Substitutions in a minibinder against a DUF1508 protein

The target is a DUF1508 domain-containing protein from a Gemmatimonadota bacterium.

Target sequence: MNPVAYKGFAITPRTFQIHGSGRWTLDLLIGRNRRLRAFSGPNTYSTQEAAIIGCCEFGRRIIDGQVQHYPVDDLP

Starting binder: MSIYLDERLKRELIEAFKRIAREEGVDSPELRSFLRTVEYIVYESIFLESVLRQLEIQYEYLDDPDVKRVLGRLINRIRRRLQ

In silico complex, binder last:
């Protein structure tokens, strides 16, 4: 999946399909300066496309500091 | 807690799942189908913690009790390694 640039970070969706359900997970990488951190959330989505959009939205929220307990201060 | 998944560790996780299945006496089409999902998660992940979280989600949605039993043992093994 192609990364999306946001405020100097790269957000890469990493959604997986849940076996037998057809739903897709919220999973992503956020990177800057050749360092990566993985994040996941409780949401699932009915399509891969919706999951990709959701990953990007969640990634932007993490970078903006709008998601409790997901700081990015260890990414230089 | 962030353990990088190199190719050796990826193979170890898959073989552990298969060994657990043999130990539990589970050899079904359902298990073989689910093994493909485990392989995809393991080989596409960068960190062991990501594999754990994805397998825990899979566990929540599984209906087959034999497959859940095998997966649960793999999950517990991964949790211990991340301690």
């Amino acid at each position: 999946m192609n990364p999306v640039a946001y405020k100097g970070f790269a957000i890469t969706p990493r959604t997986f399909q849940i076996h037998g359900s057809g739903r897709w997970t919220l999973d992503l990488l956020i990177g800057r300066n050749r360092r990566l951190r993985a994040f996941s959330g409780p949401n699932t989505y009915s399509t891969q496309e919706a999951a990709i959009i959701g990953c990007c939205e969640f990634g932007r929220r993490i970078i903006d500091g709008q998601v409790q307990h997901y700081p990015v201060d260890d990414l230089p | 807690m962030s353990i990088y998944l190199d190719e050796r560790l990826k193979r170890e996780l898959i073989e552990a799942f298969k060994r657990i299945a043999r130990e539990e006496g589970v050899d079904s089409p359902e298990l073989r189908s689910f093994l493909r999902t485990v392989e995809y998660i393991v080989y596409e992940s960068i960190f062991l913690e990501s594999v754990l979280r994805q397998l825990e989600i899979q566990y929540e949605y599984l209906d087959d009790p034999d497959v859940k039993r095998v997966l649960g043992r793999l999950i517990n093994r991964i949790r211990r390694r991340l301690q």

All structures and binding outcomes here are computed predictions, and none has been checked by experiment.

Problem 1. With the starting binder as the baseline, describe the change in predicted affinity resulting from I46V+Q58N.

Solution. Predicted affinity falls sharply. The binder's loop residue I46 only grazes target L29 and L36, whereas Q58, in helix 3, hydrogen-bonds to the backbone of target Q17 and H19 and rests against I18. Both substitutions shorten a side chain, but the mutant cannot be placed reliably and their effects cannot be separated. The baseline stays.

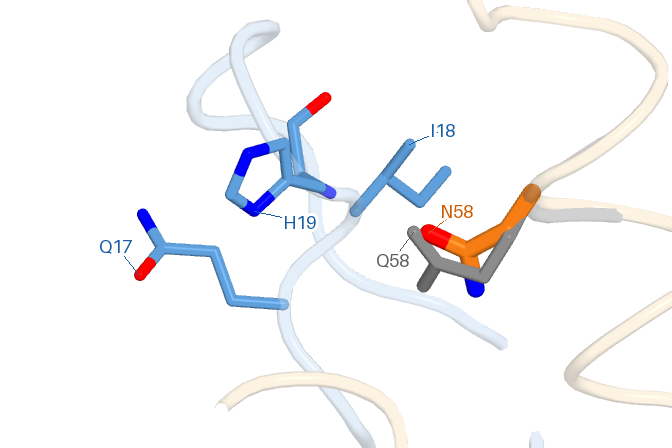
Q58N laid onto the baseline pose near target Q17, I18 and H19, with the old side chain gray, the new one orange and target residues blue. Here and below, any dashes link polar atoms that lie close in one sampled model; the text goes by what most predictions agree on, which may be fewer bonds.

Problem 2. Estimate whether N76E improves, impairs or maintains binding.

Solution. It likely maintains binding. Neither side chain at this helix 4 position keeps contact with the target, which may be why the added negative charge is tolerated. The baseline keeps N76.

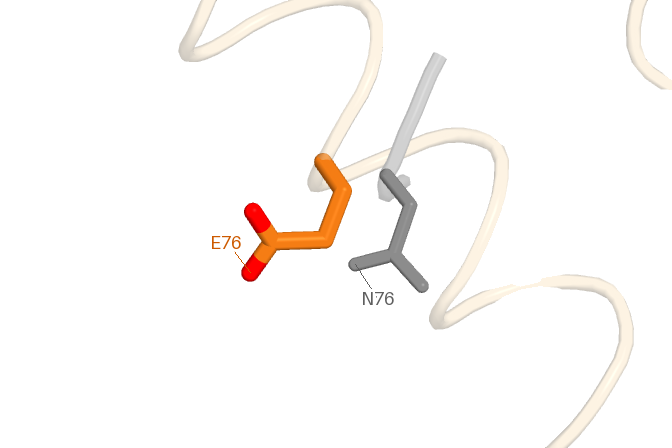
N76E, with no target residue near enough to draw.

Problem 3. How does Q58N alone alter the way the binder recognises the target?

Solution. Predicted recognition worsens greatly, with no dependable binding geometry. Asparagine keeps glutamine's amide but is one methylene shorter, so in this setting it may struggle to reach the backbone of target Q17 and H19. The baseline keeps Q58.

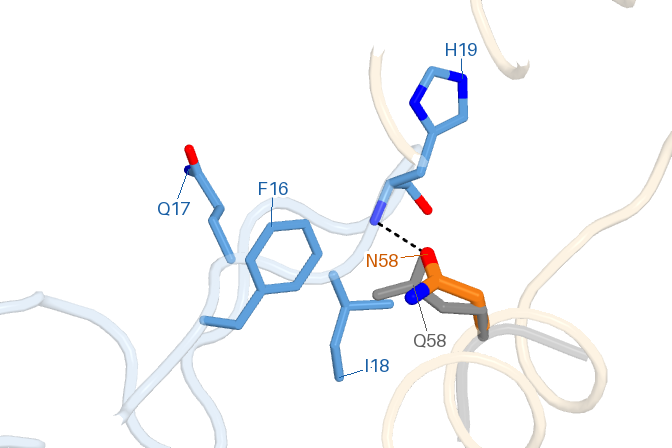
Q58N beside target F16, Q17, I18 and H19.

Problem 4. If the S33V+I46L mutant were made, would it lose grip on the target?

Solution. Yes, its grip is predicted to loosen greatly. Binder S33, in helix 2, brushes target H19, and valine removes its hydroxyl. Leucine moves the branch point of the side chain beside target L29 and L36. Without a trustworthy model of the complex the cause is unresolved, and both are dropped.

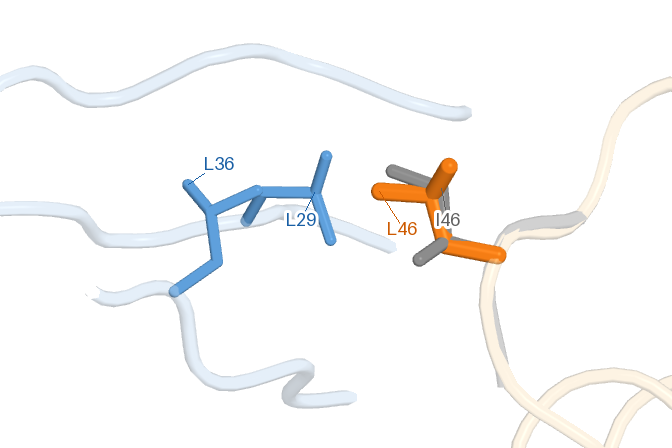
I46L laid onto the baseline pose near target L29 and L36.

Problem 5. With P65K, is binding tightened or loosened?

Solution. Neither, by the prediction. This helix 4 position has no lasting target contact as proline or lysine. Binder Q54 stops packing against target T25, apparently at little cost. The baseline is unchanged.

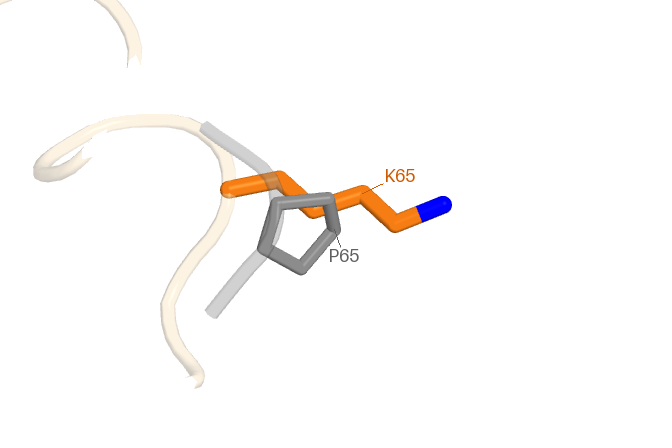
P65K, with no target residue within drawing range.

Problem 6. What is the binding outcome of E44Q+I46V?

Solution. A large predicted reduction. Binder E44, in helix 2, forms a backbone hydrogen bond with target R14 and lies against F16. Glutamine removes a negative charge near that arginine, while valine trims the binder's loop. No convincing complex emerges to show which matters, and neither is kept.

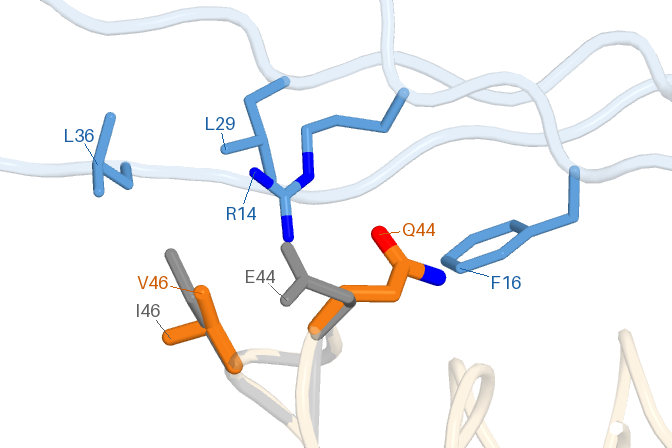
E44Q+I46V laid onto the baseline pose near target R14, F16, L29 and L36.

Problem 7. Describe the change in predicted affinity resulting from M1N+Y40K.

Solution. Predicted affinity rises. The binder's first residue has no stable target contact before or after. In helix 2, the Y40 ring lies against target F16, which lysine only skims. The ring therefore seems dispensable, though the contacts do not explain the gain. Both substitutions enter the baseline.

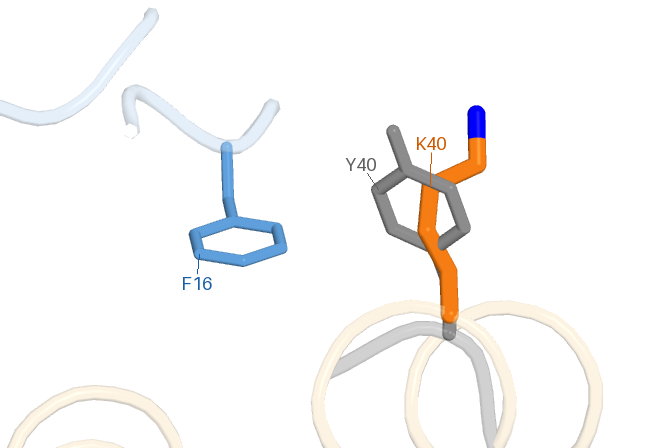
Y40K beside target F16.

Problem 8. Estimate whether Q58N improves, impairs or maintains binding on this baseline.

Solution. It is expected to impair binding. N58 keeps the hydrogen bond to the backbone of target H19 but loses the one to Q17, consistent with its shorter reach. The binder shifts: its S33 loses a hydrogen bond to target H19, while its R53 gains packing with target S40 and a hydrogen bond to the G41 backbone. Q58 stays.

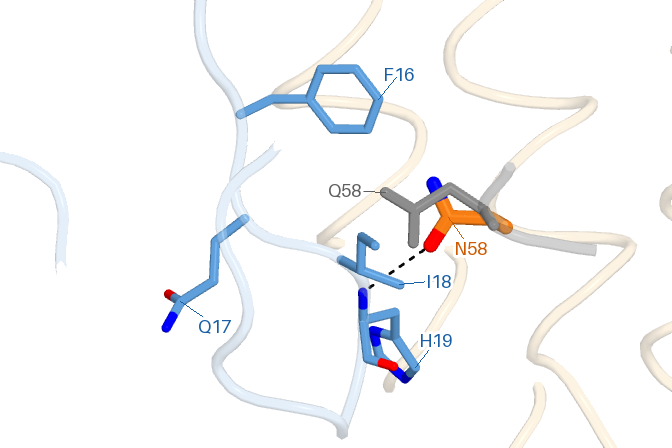
Q58N with target F16, Q17, I18 and H19.

Problem 9. How does E44N+Q58M alter recognition of the target?

Solution. Modelled recognition becomes far worse, and the binder's placement is uncertain. Methionine cannot replace the amide's hydrogen bonds to the backbone of target Q17 and H19. Asparagine shortens and neutralises the side chain near target R14 and F16. Either could contribute, and both are discarded.

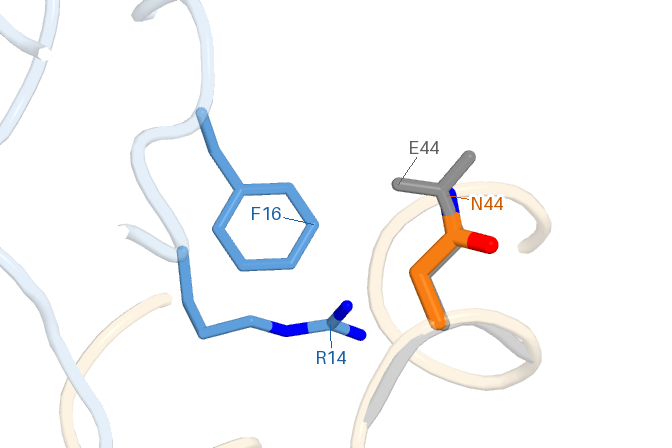
E44N laid onto the baseline pose near target R14 and F16.

Problem 10. Would the E44Q+Q54M mutant lose grip on the target?

Solution. Yes, its predicted grip loosens. Q44 preserves the contacts with target R14 and F16. In helix 3, M54 lies against target F16 and D27 but gives up glutamine's hydrogen bonds to T25 and D27. That loss is a plausible cause, though it is not isolated. Binder R53 gains a salt bridge to target D27, and binder S33 loses its bond to target H19. The baseline stands.

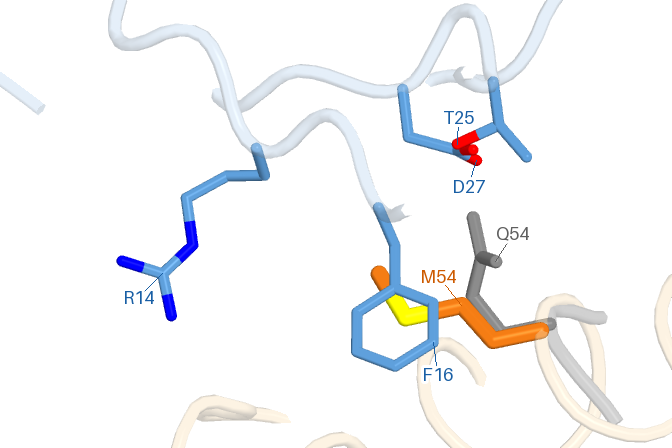
Q54M among target R14, F16, T25 and D27.

Problem 11. With S45F+Y61S, is binding tightened or loosened?

Solution. Seemingly neither, in the model. In the binder's loop, phenylalanine turns a glancing contact into packing against target F16 and D27. In helix 3, serine trades tyrosine's contact with target I18 for a hydrogen bond to the H19 backbone. Among other shifts, binder Q58 loses its bond to target Q17. Gains and losses may cancel, and neither substitution is retained.

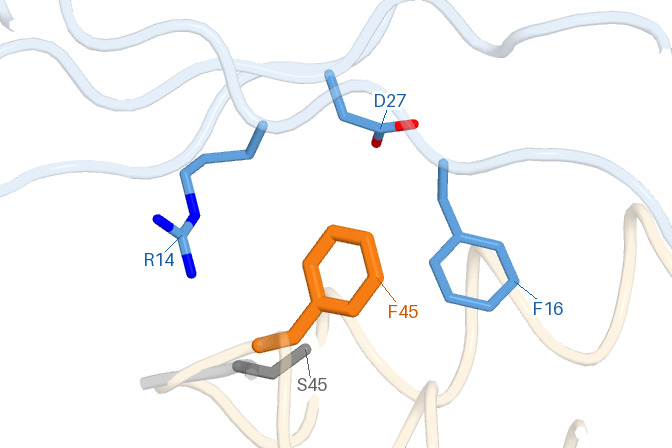
S45F beside target R14, F16 and D27.

Problem 12. What is the binding outcome of I46V alone?

Solution. A predicted improvement, and V46 joins the baseline. Like isoleucine, the smaller valine just grazes the hydrophobic target residues L29 and L36, so the contacts offer no explanation. The result suggests that its earlier partners, Q58N and E44Q, drove those losses, although the baseline has since changed.

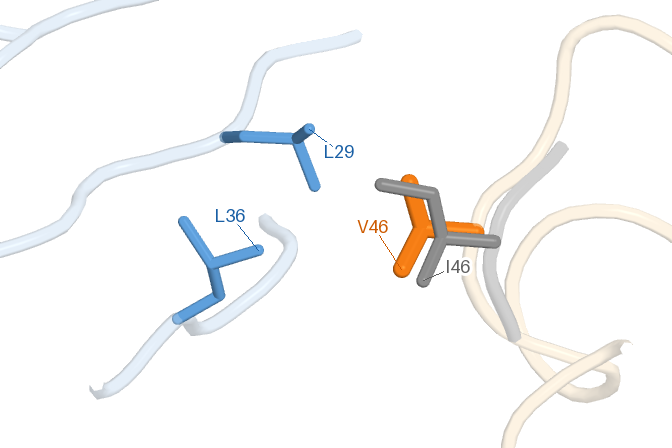
I46V beside target L29 and L36.

Problem 13. Describe the change in predicted affinity from Q58N with V46 in the baseline.

Solution. Predicted affinity falls steeply, and no reliable bound arrangement appears. This baseline, too, seems to depend on glutamine reaching the backbone of target Q17 and H19, and it remains as it was.

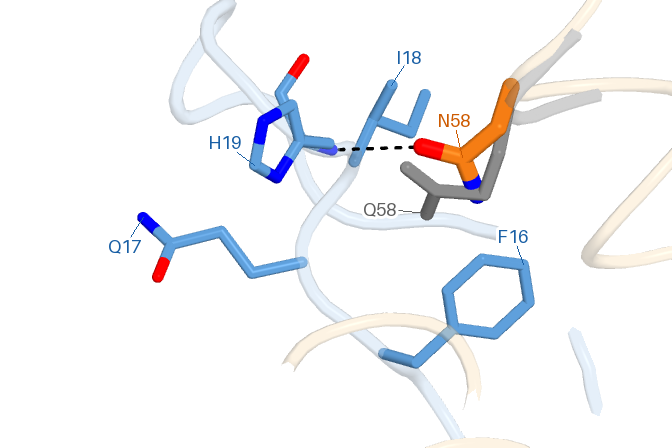
Q58N near target F16, Q17, I18 and H19.

Problem 14. Estimate whether F34L+S45A improves, impairs or maintains binding.

Solution. It is predicted to impair binding severely. Leucine removes the helix 2 aromatic ring that rests on target H19, and alanine removes a loop hydroxyl lightly touching target R14 and F16. The ring seems the greater loss, but the mutant yields no credible complex to confirm this. Both are dropped.

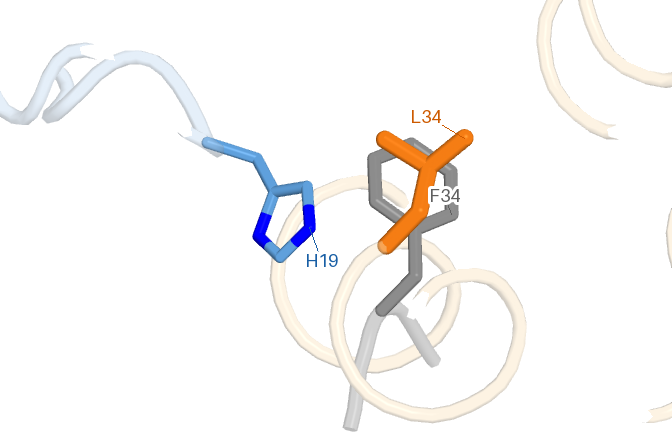
F34L beside target H19.

Problem 15. How does E49G+D63K alter recognition of the target?

Solution. Predicted recognition improves, and both enter the baseline. Neither position 49, in helix 3, nor position 63, in a loop, holds a target contact before or after. The pair makes the binder more positive and may change its flexibility, but direct contacts do not account for the gain.

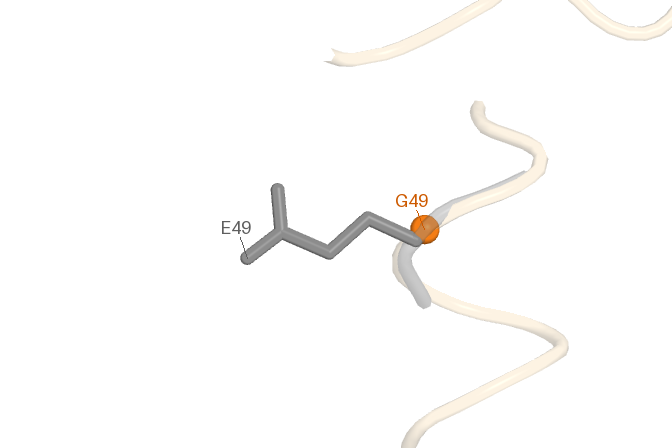
E49G, with no target residue close enough to show.

Problem 16. If the Q58N+E60A mutant were made, would it lose grip?

Solution. No, its grip is predicted to tighten, and both are carried forward. N58 loses the bond to target Q17 but still meets I18 and the H19 backbone. Position 60, also in helix 3, has no persistent target contact in either form. Binder R53 gains a salt bridge to target D27 and packing with D27 and S40, which may compensate. Since Q58N was harmful before, its acceptance probably depends on E60A, the recent E49G+D63K, or both.

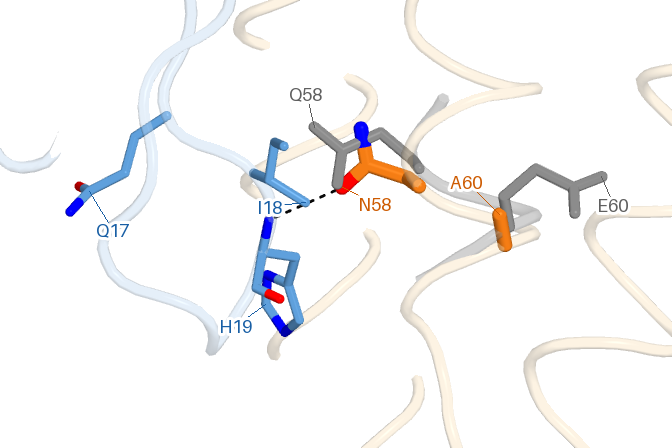
Q58N+E60A with target Q17, I18 and H19.

Problem 17. With Y43R+N76E, is binding tightened or loosened?

Solution. Neither, as modelled. These positions, in helices 2 and 4, make no sustained target contact with old or new side chains. Binder N58 stops packing against target I18 with little apparent effect. The baseline is kept.

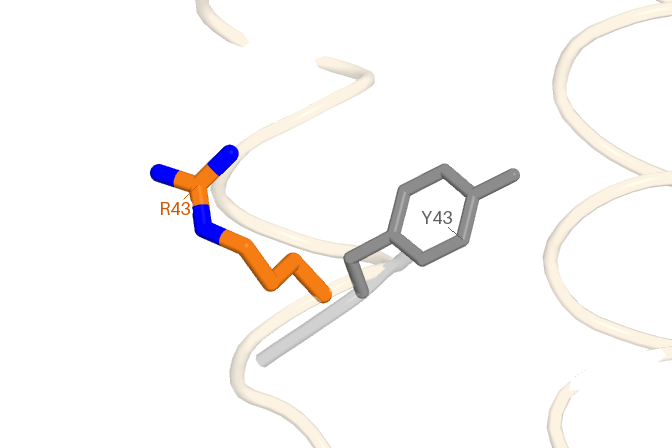
Y43R, with no target residue near enough to draw.

The best design is M1N+Y40K+I46V+E49G+Q58N+E60A+D63K. It is predicted to bind far better than the start, with a confidently modelled interface.

Final binder: NSIYLDERLKRELIEAFKRIAREEGVDSPELRSFLRTVEKIVYESVFLGSVLRQLEINYAYLKDPDVKRVLGRLINRIRRRLQ

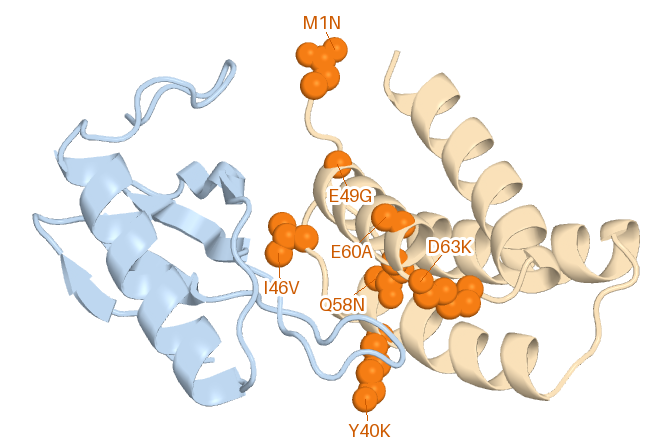
The whole final complex, with the target pale blue, the binder pale orange and side chains that differ from the start as orange spheres.

The predictions favor a binder that covers the target loop bearing F16, I18 and H19. In helix 2, aromatic F34 and hydrogen-bonding T37 meet target H19, while I41 and E44 lie against target F16. In helix 3, hydrophobic I57 and Y61 cover target I18, though serine at 61 is tolerated alongside S45F. Between these helices, aromatic F47 spreads over target strand residues L29, L36, R37 and A38, with valine preferred at binder position 46.

They also favor polar side chains along helix 3: arginine at 53 to pair with target D27 and bond to S40, glutamine at 54 for target T25 and D27, and an amide at 58 for the backbone of target H19. Glutamine is the safer amide there, since asparagine fares well only in the company of E49G, E60A and D63K. On the less certain evidence of paired substitutions, the predictions discourage methionine at binder positions 54 and 58, neutralising E44, removing the F34 ring, and combining S33V with I46L.